The binder covered a broad, mostly helical surface of a DUF6869 domain-containing protein from Pseudomonadota. Leucines and tryptophans lay across this surface, interspersed with charged side chains and bordered by loops. The binder itself was a 63-residue minibinder with two helices joined by a loop.

Target sequence: MESLSPSEIAEKWIQAWSGTEPPAVGAGVGASRLDWELPRENQELCLESIINVLARIDGSSLNRLLSVLAAGSLEDLLAVNGYVVVEQVEVLARRSLELRLLLNGVWDRTIKPDVLSKLAKYRNQRW

Starting binder sequence: SEEEIEEFYEESLPDLLALAKWKGARSGDPADAYTDEEVEEPAREFVEIVVSFVRRKREELIQ

Predicted structure:
Amino acid sequence: MESLSPSEIAEKWIQAWSGTEPPAVGAGVGASRLDWELPRENQELCLESIINVLARIDGSSLNRLLSVLAAGSLEDLLAVNGYVVVEQVEVLARRSLELRLLLNGVWDRTIKPDVLSKLAKYRNQRW
Amino acid sequence: SEEEIEEFYEESLPDLLALAKWKGARSGDPADAYTDEEVEEPAREFVEIVVSFVRRKREELIQ
């Protein structure tokens, strides 16, 4: 039982970040795979897991997990593997307002300019 | 409301500051770390966007 489904990964990530304090990343066992491993080592599973987190967040409620997901896992995915994933992210962003929202929370400094350029049309939307 | 934005910002900020610290530590280059000041503006901008998104979503549910 070494692999978790995207759904199970999302549930564990939500549990880890739903407390009143940030989880201890780098403290060994207990950190979510979505926070470090997946953006770097399994881009498809990372993106699927992010989508599964979004599916569990109520879009009619303010949820601080959106900021964490955007600036954490999604940003790392784009920073490390942006060229590999950007086209898939665009496809999903055309069909998901929640993913477009999330893209607005990604910090730009570590992401290649070409990747940022491709994503620009999905960012800075006003609702 | 401005009050709602401030409350959500204050709720969100500790996690984002932790993430900024981890990014610097993970890169091994202190120049890659975001300072607290560098985090605050992007965080506030995103909080405003989330509030706008949630309000729009609520309007759609009413209609």

All structures and binding outcomes described here were predicted by computation, not measured. Each variant was built on and compared with the baseline, the best design up to that point.

## Variant 1: F8W

When F8W was applied to the binder, predicted binding stayed flat. In the first helix, F8 had rested against target L62, N63 and R64. The larger tryptophan kept only N63, with which it also formed a backbone hydrogen bond. Gains and losses apparently balanced, and F8 was retained.

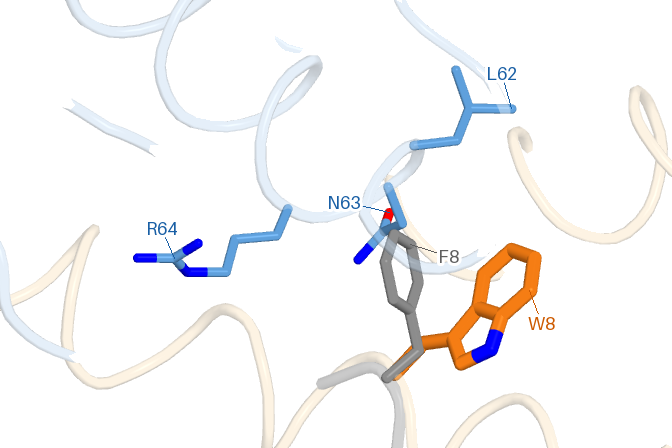
F8W beside target L62, N63 and R64, with the old side chain gray, the new one orange and target residues blue. Only one of the repeated predictions is pictured each time, with dashes for its possible hydrogen bonds; some don't hold up in repeat predictions, and the text doesn't count them.

## Variant 2: R58M

The R58M form was predicted to grip the target less tightly. Near the end of the second helix, R58 had lain against target S60 and hydrogen-bonded to its backbone. Methionine, whose side chain cannot donate such a bond, made no lasting contact. The change probably loosened this end of the helix and was dropped.

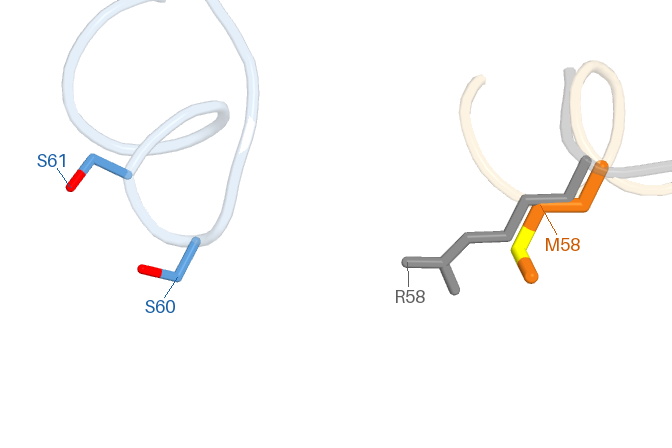
R58M near target S60 and S61.

## Variant 3: Y34R and V50R

Under Y34R and V50R, computed affinity fell sharply, and the binder could not be placed reliably. Y34, in the connecting loop, had touched target W107 and R109 and hydrogen-bonded to the R109 backbone. V50, in the second helix, had met target L66. One arginine may have been repelled by R109 and the other forced into a nonpolar patch, but their effects were not separated. Neither was kept.

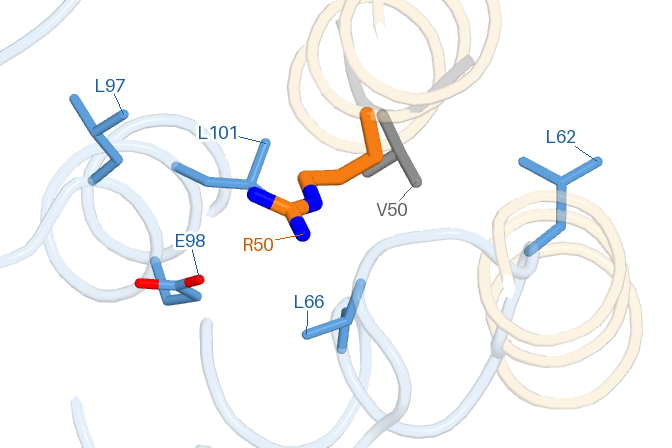
V50R laid onto the baseline pose, with target L62, L66, L97, E98 and L101.

## Variant 4: E11W and D32R

With E11W and D32R, the binder was expected to bind more tightly. In the first helix, W11 leaned on target R64, as the glutamate had. In the loop, D32 had offered only a backbone hydrogen bond to target R109, whereas R32 formed salt bridges with target E75 and D76 and touched T110. Pairing with this acidic patch plausibly outweighed the nearby positive charge of target R40, although neither change was tested alone. This variant became the baseline.

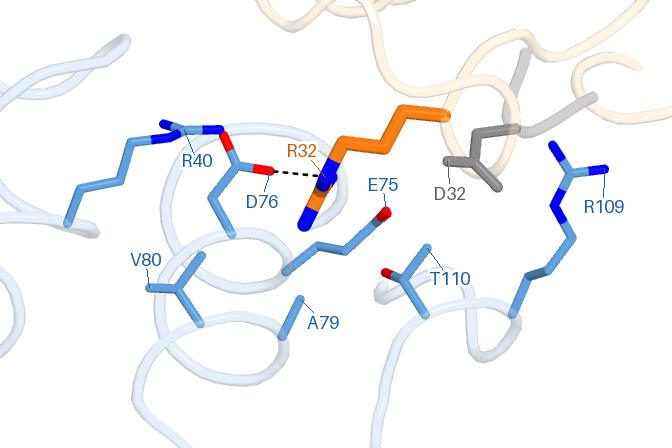
D32R among target R40, E75, D76, R109 and T110.

## Variant 5: W22N and F46R

For W22N with F46R, the affinity prediction was steeply down, with no dependable model of the complex. In the baseline, W22 of the first helix lay against target V29, G30, D35 and W36, while F46 of the second sat among target L66, S67, L101, N104 and G105. Both aromatic rings were lost, and a charge probably suited the uncharged site around F46 poorly. The pair was discarded.

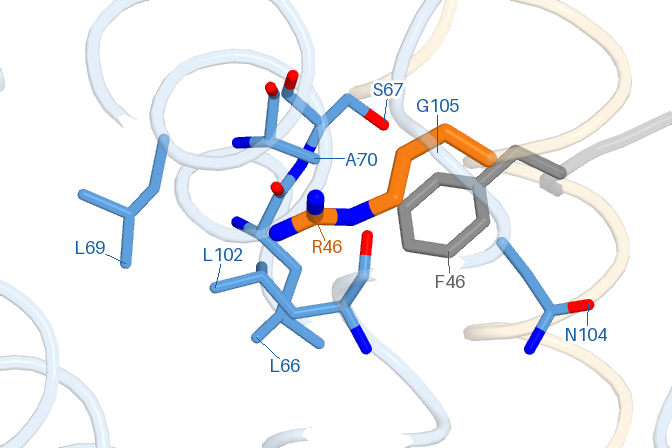
F46R laid onto the baseline pose, near target L66, S67, N104 and G105.

## Variant 6: L16V, A20G and R58H

When L16V, A20G and R58H were applied, predicted binding dropped greatly, and the binder's position became uncertain. In the first helix, L16 had contacted target S67 and V68, and A20 had met target W107. Valine and glycine shorten these side chains and favor a helix less, while histidine might not reach the target S60 backbone as R58 did. Any of these could have contributed, and the baseline stood.

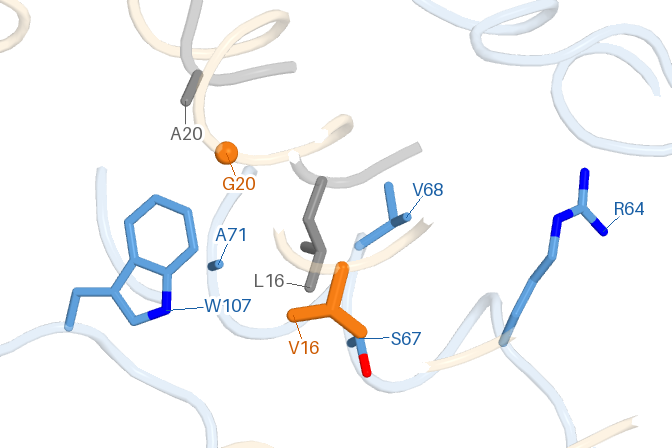
L16V and A20G laid onto the baseline pose, with target S67, V68, A71 and W107.

## Variant 7: S52Y

The S52Y form was predicted to hold the target far less tightly. The small serine in the second helix had adjoined target W127, and a tyrosine ring may have been too bulky for that space. Without a trustworthy model of the variant, crowding remained a conjecture. S52 was retained.

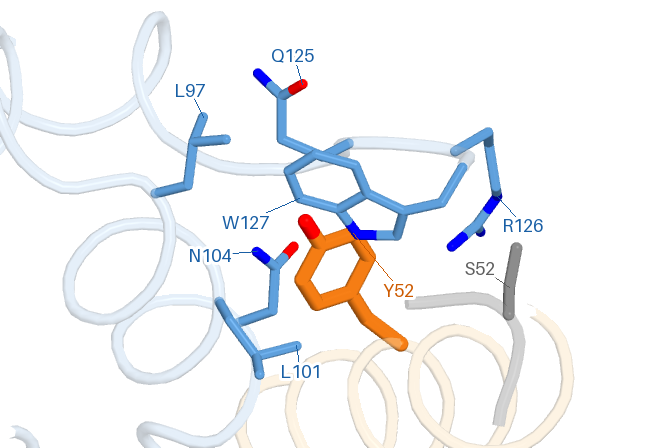
S52Y laid onto the baseline pose, near target L101, N104, Q125 and W127.

## Variant 8: S12N and L19Y

Under S12N and L19Y, modelled affinity moved far downward, and no clear binding arrangement emerged. Both positions lay in the first helix, where S12 had only grazed target R64 and S67, and L19 had nestled against target W17 and V68. A larger ring with a polar hydroxyl may have fitted that hydrophobic site badly, although the asparagine could have shared the blame. Both changes were dropped.

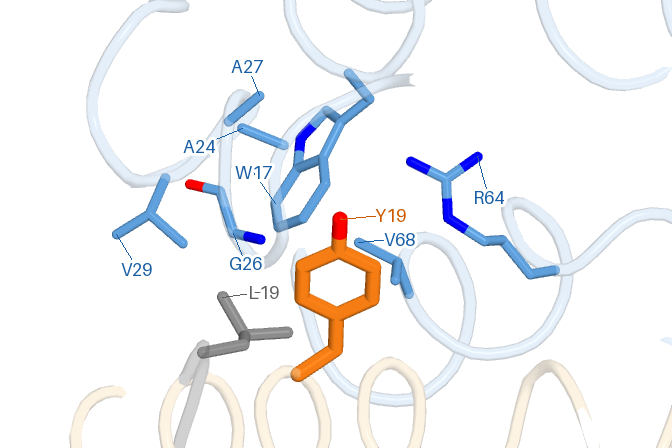
L19Y laid onto the baseline pose, with target W17, V29, R64 and V68.

## Variant 9: F8Y, P14I and A18I

With F8Y, P14I and A18I, the binder was expected to bind much more loosely. Along the first helix, F8 had met target L62, N63 and R64, P14 had touched target V25, and A18 had skimmed target G26 and V29. Every change added bulk, and replacing proline may also have reshaped the helix. The model was too uncertain to distinguish these causes, and none of the changes was kept.

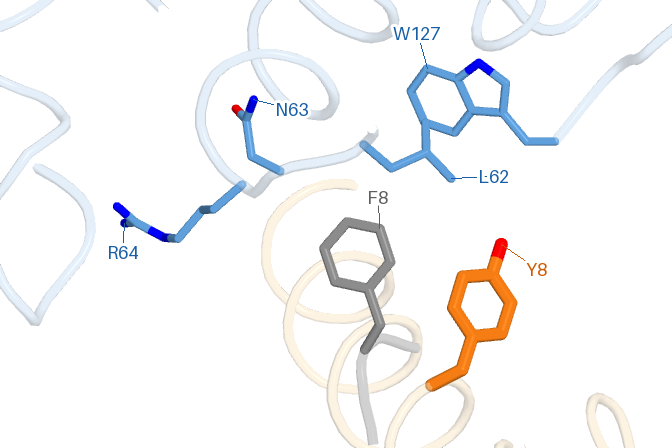
F8Y with target L62, N63, R64 and W127.

## Variant 10: L16F

For L16F alone, predicted affinity was sharply lower, and the complex could not be modelled with confidence. Leucine had fitted against target S67 and V68. Since phenylalanine is also hydrophobic, the loss suggested that size and shape mattered here, with little room for a rigid ring against the target helix. L16 stayed.

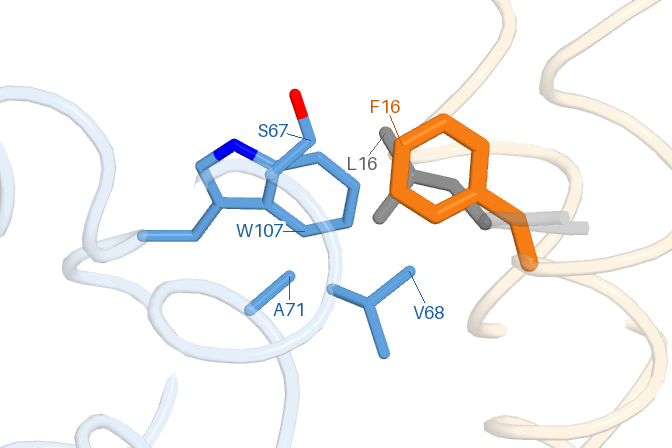
L16F beside target S67, V68, A71 and W107.

## Variant 11: E60G

When E60G was applied, predicted binding went up. Position 60 lay in the tail after the second helix, and neither residue made a persistent contact with the target, so direct contacts did not explain the gain. Elsewhere, binder I62 reached target W127 and binder L16 regained target W107, while binder S27 left target W36. Glycine's flexibility may have let the tail settle against the target. E60G joined E11W and D32R in the baseline.

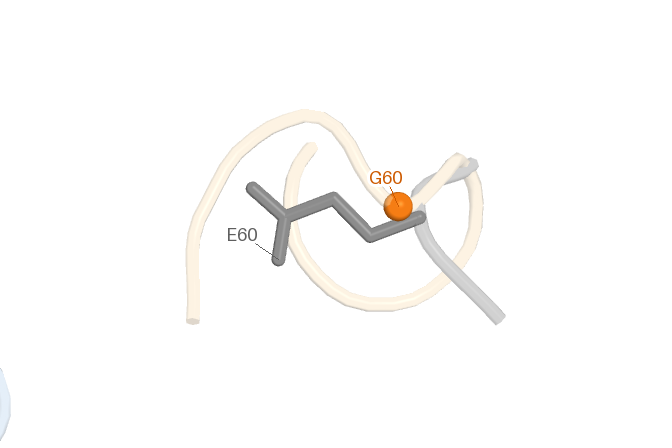
E60G, with no target residue close enough to be drawn.

## Variant 12: W11S and W22N

The form carrying W11S and W22N was predicted to grip about as tightly as the baseline. W11 had contacted target N63 and R64, whereas serine merely brushed R64. N22 kept target V29 but gave up G30, D35 and W36. Neither tryptophan therefore seemed essential, which pointed to F46R as the likelier cause of the loss in variant 5. The baseline was unchanged.

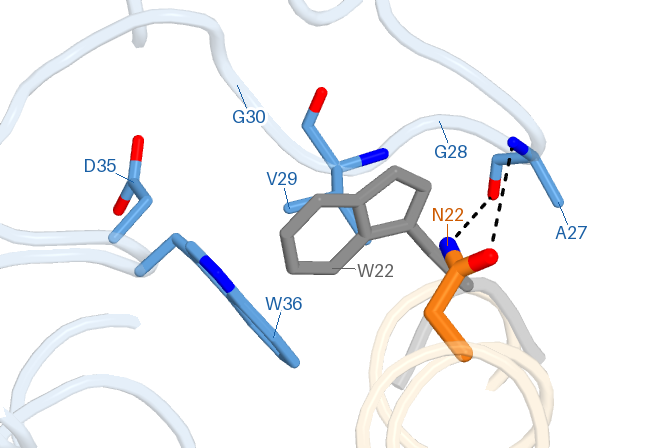
W22N near target V29, G30, D35 and W36.

## Variant 13: L16V and V50L

Under L16V and V50L, computed affinity moved downward. V16 still touched target S67 and W107 but no longer reached V68. L50 kept target L66 and added L62 and L101. The shortened side chain at position 16 was a plausible cause, although the larger one at position 50 might have crowded its site despite the added contacts. The pair was set aside.

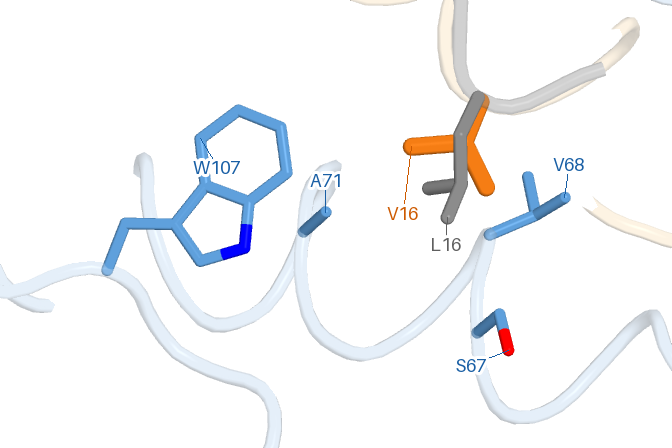
L16V beside target S67, V68, A71 and W107.

## Variant 14: A33N

With A33N, the binder was expected to bind much like the baseline. Alanine and asparagine alike made only glancing contact with target R109, so this loop side chain probably contributed little. Binder L19 gained contacts with target A71 and G72 without evident benefit, and the variant was not adopted.

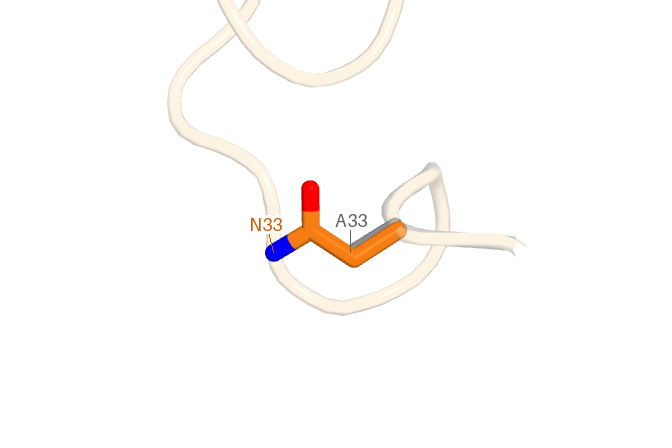
A33N, with no target residue near enough to be shown.

## Variant 15: W11A, S12V and A33N

For W11A, S12V and A33N together, the affinity prediction was up. A11 gave up most of the tryptophan's contact with target N63 and R64, but V12 settled against R64, which serine had only grazed. N33 remained at the fringe of target R109. Valine may have suited the nonpolar stretch of the R64 side chain, and alanine favors a helix. Because A33N alone had been neutral, the first-helix changes were the likelier source of the gain, though neither was isolated. All three entered the baseline.

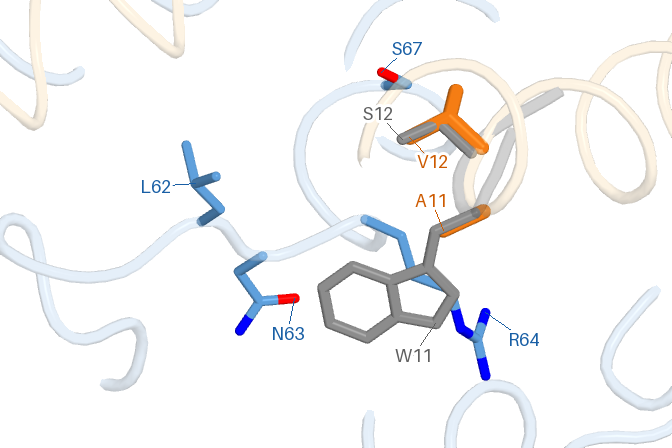
W11A and S12V with target L62, N63, R64 and S67.

## Variant 16: L16A and I62L

When L16A and I62L were applied, predicted binding fell a long way, leaving no reliable placement of the binder. L16 had spanned target S67, V68 and W107, and I62 in the tail had touched target W127. Alanine probably left a gap, consistent with the losses in every other variant that replaced L16, although a cost from I62L could not be excluded. Neither change was kept.

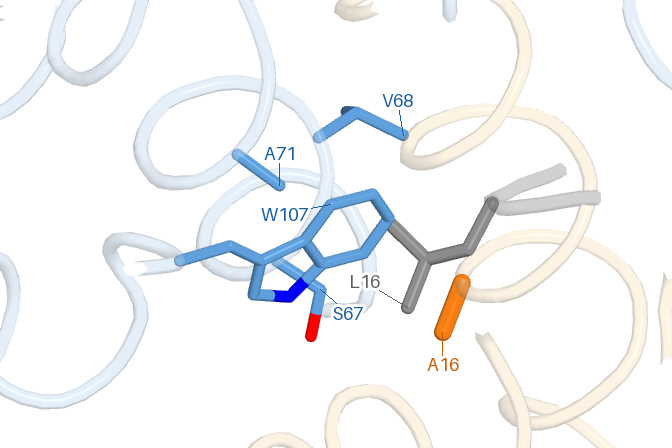
L16A laid onto the baseline pose, with target S67, V68, A71 and W107.

## What the predictions favored

The best design was variant 15, which differed from the start by E11A, S12V, D32R, A33N and E60G and was predicted to bind far better than the starting binder.

Final binder sequence: SEEEIEEFYEAVLPDLLALAKWKGARSGDPARNYTDEEVEEPAREFVEIVVSFVRRKREGLIQ

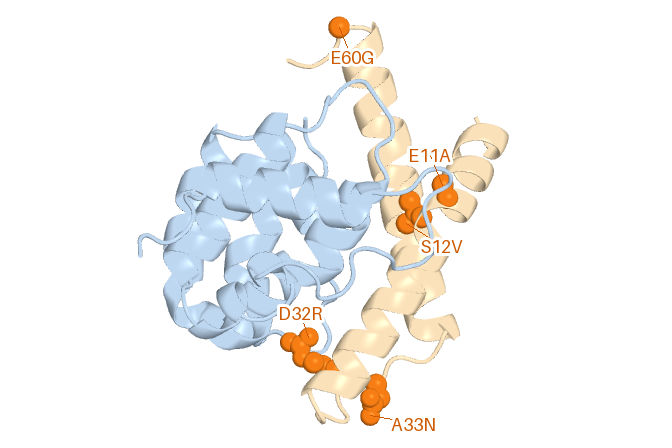
The final complex, with the target pale blue, the binder pale orange and side chains that differ from the start as orange spheres.

The predictions favored a closely fitted hydrophobic core. Leucine at binder position 16, against target S67, V68 and W107, had the clearest support. Binder L19, A20, Y34, F46 and V50 also appeared to carry the interface, although they were changed only in combinations. Around this core, the favored designs had arginine at position 32, facing target E75 and D76, and at position 58, bonding to the target S60 backbone. The best also combined valine at position 12 with a flexible glycine at 60, while tryptophans at 11 and 22 seemed dispensable.

The changes to avoid, by these predictions, were a larger or smaller side chain at position 16, a bulky ring at 52 and loss of the arginine at 58. With less certainty, they also argued against arginine at 34, 46 or 50, tyrosine at 19, and adding bulk at 8, 14 and 18 together.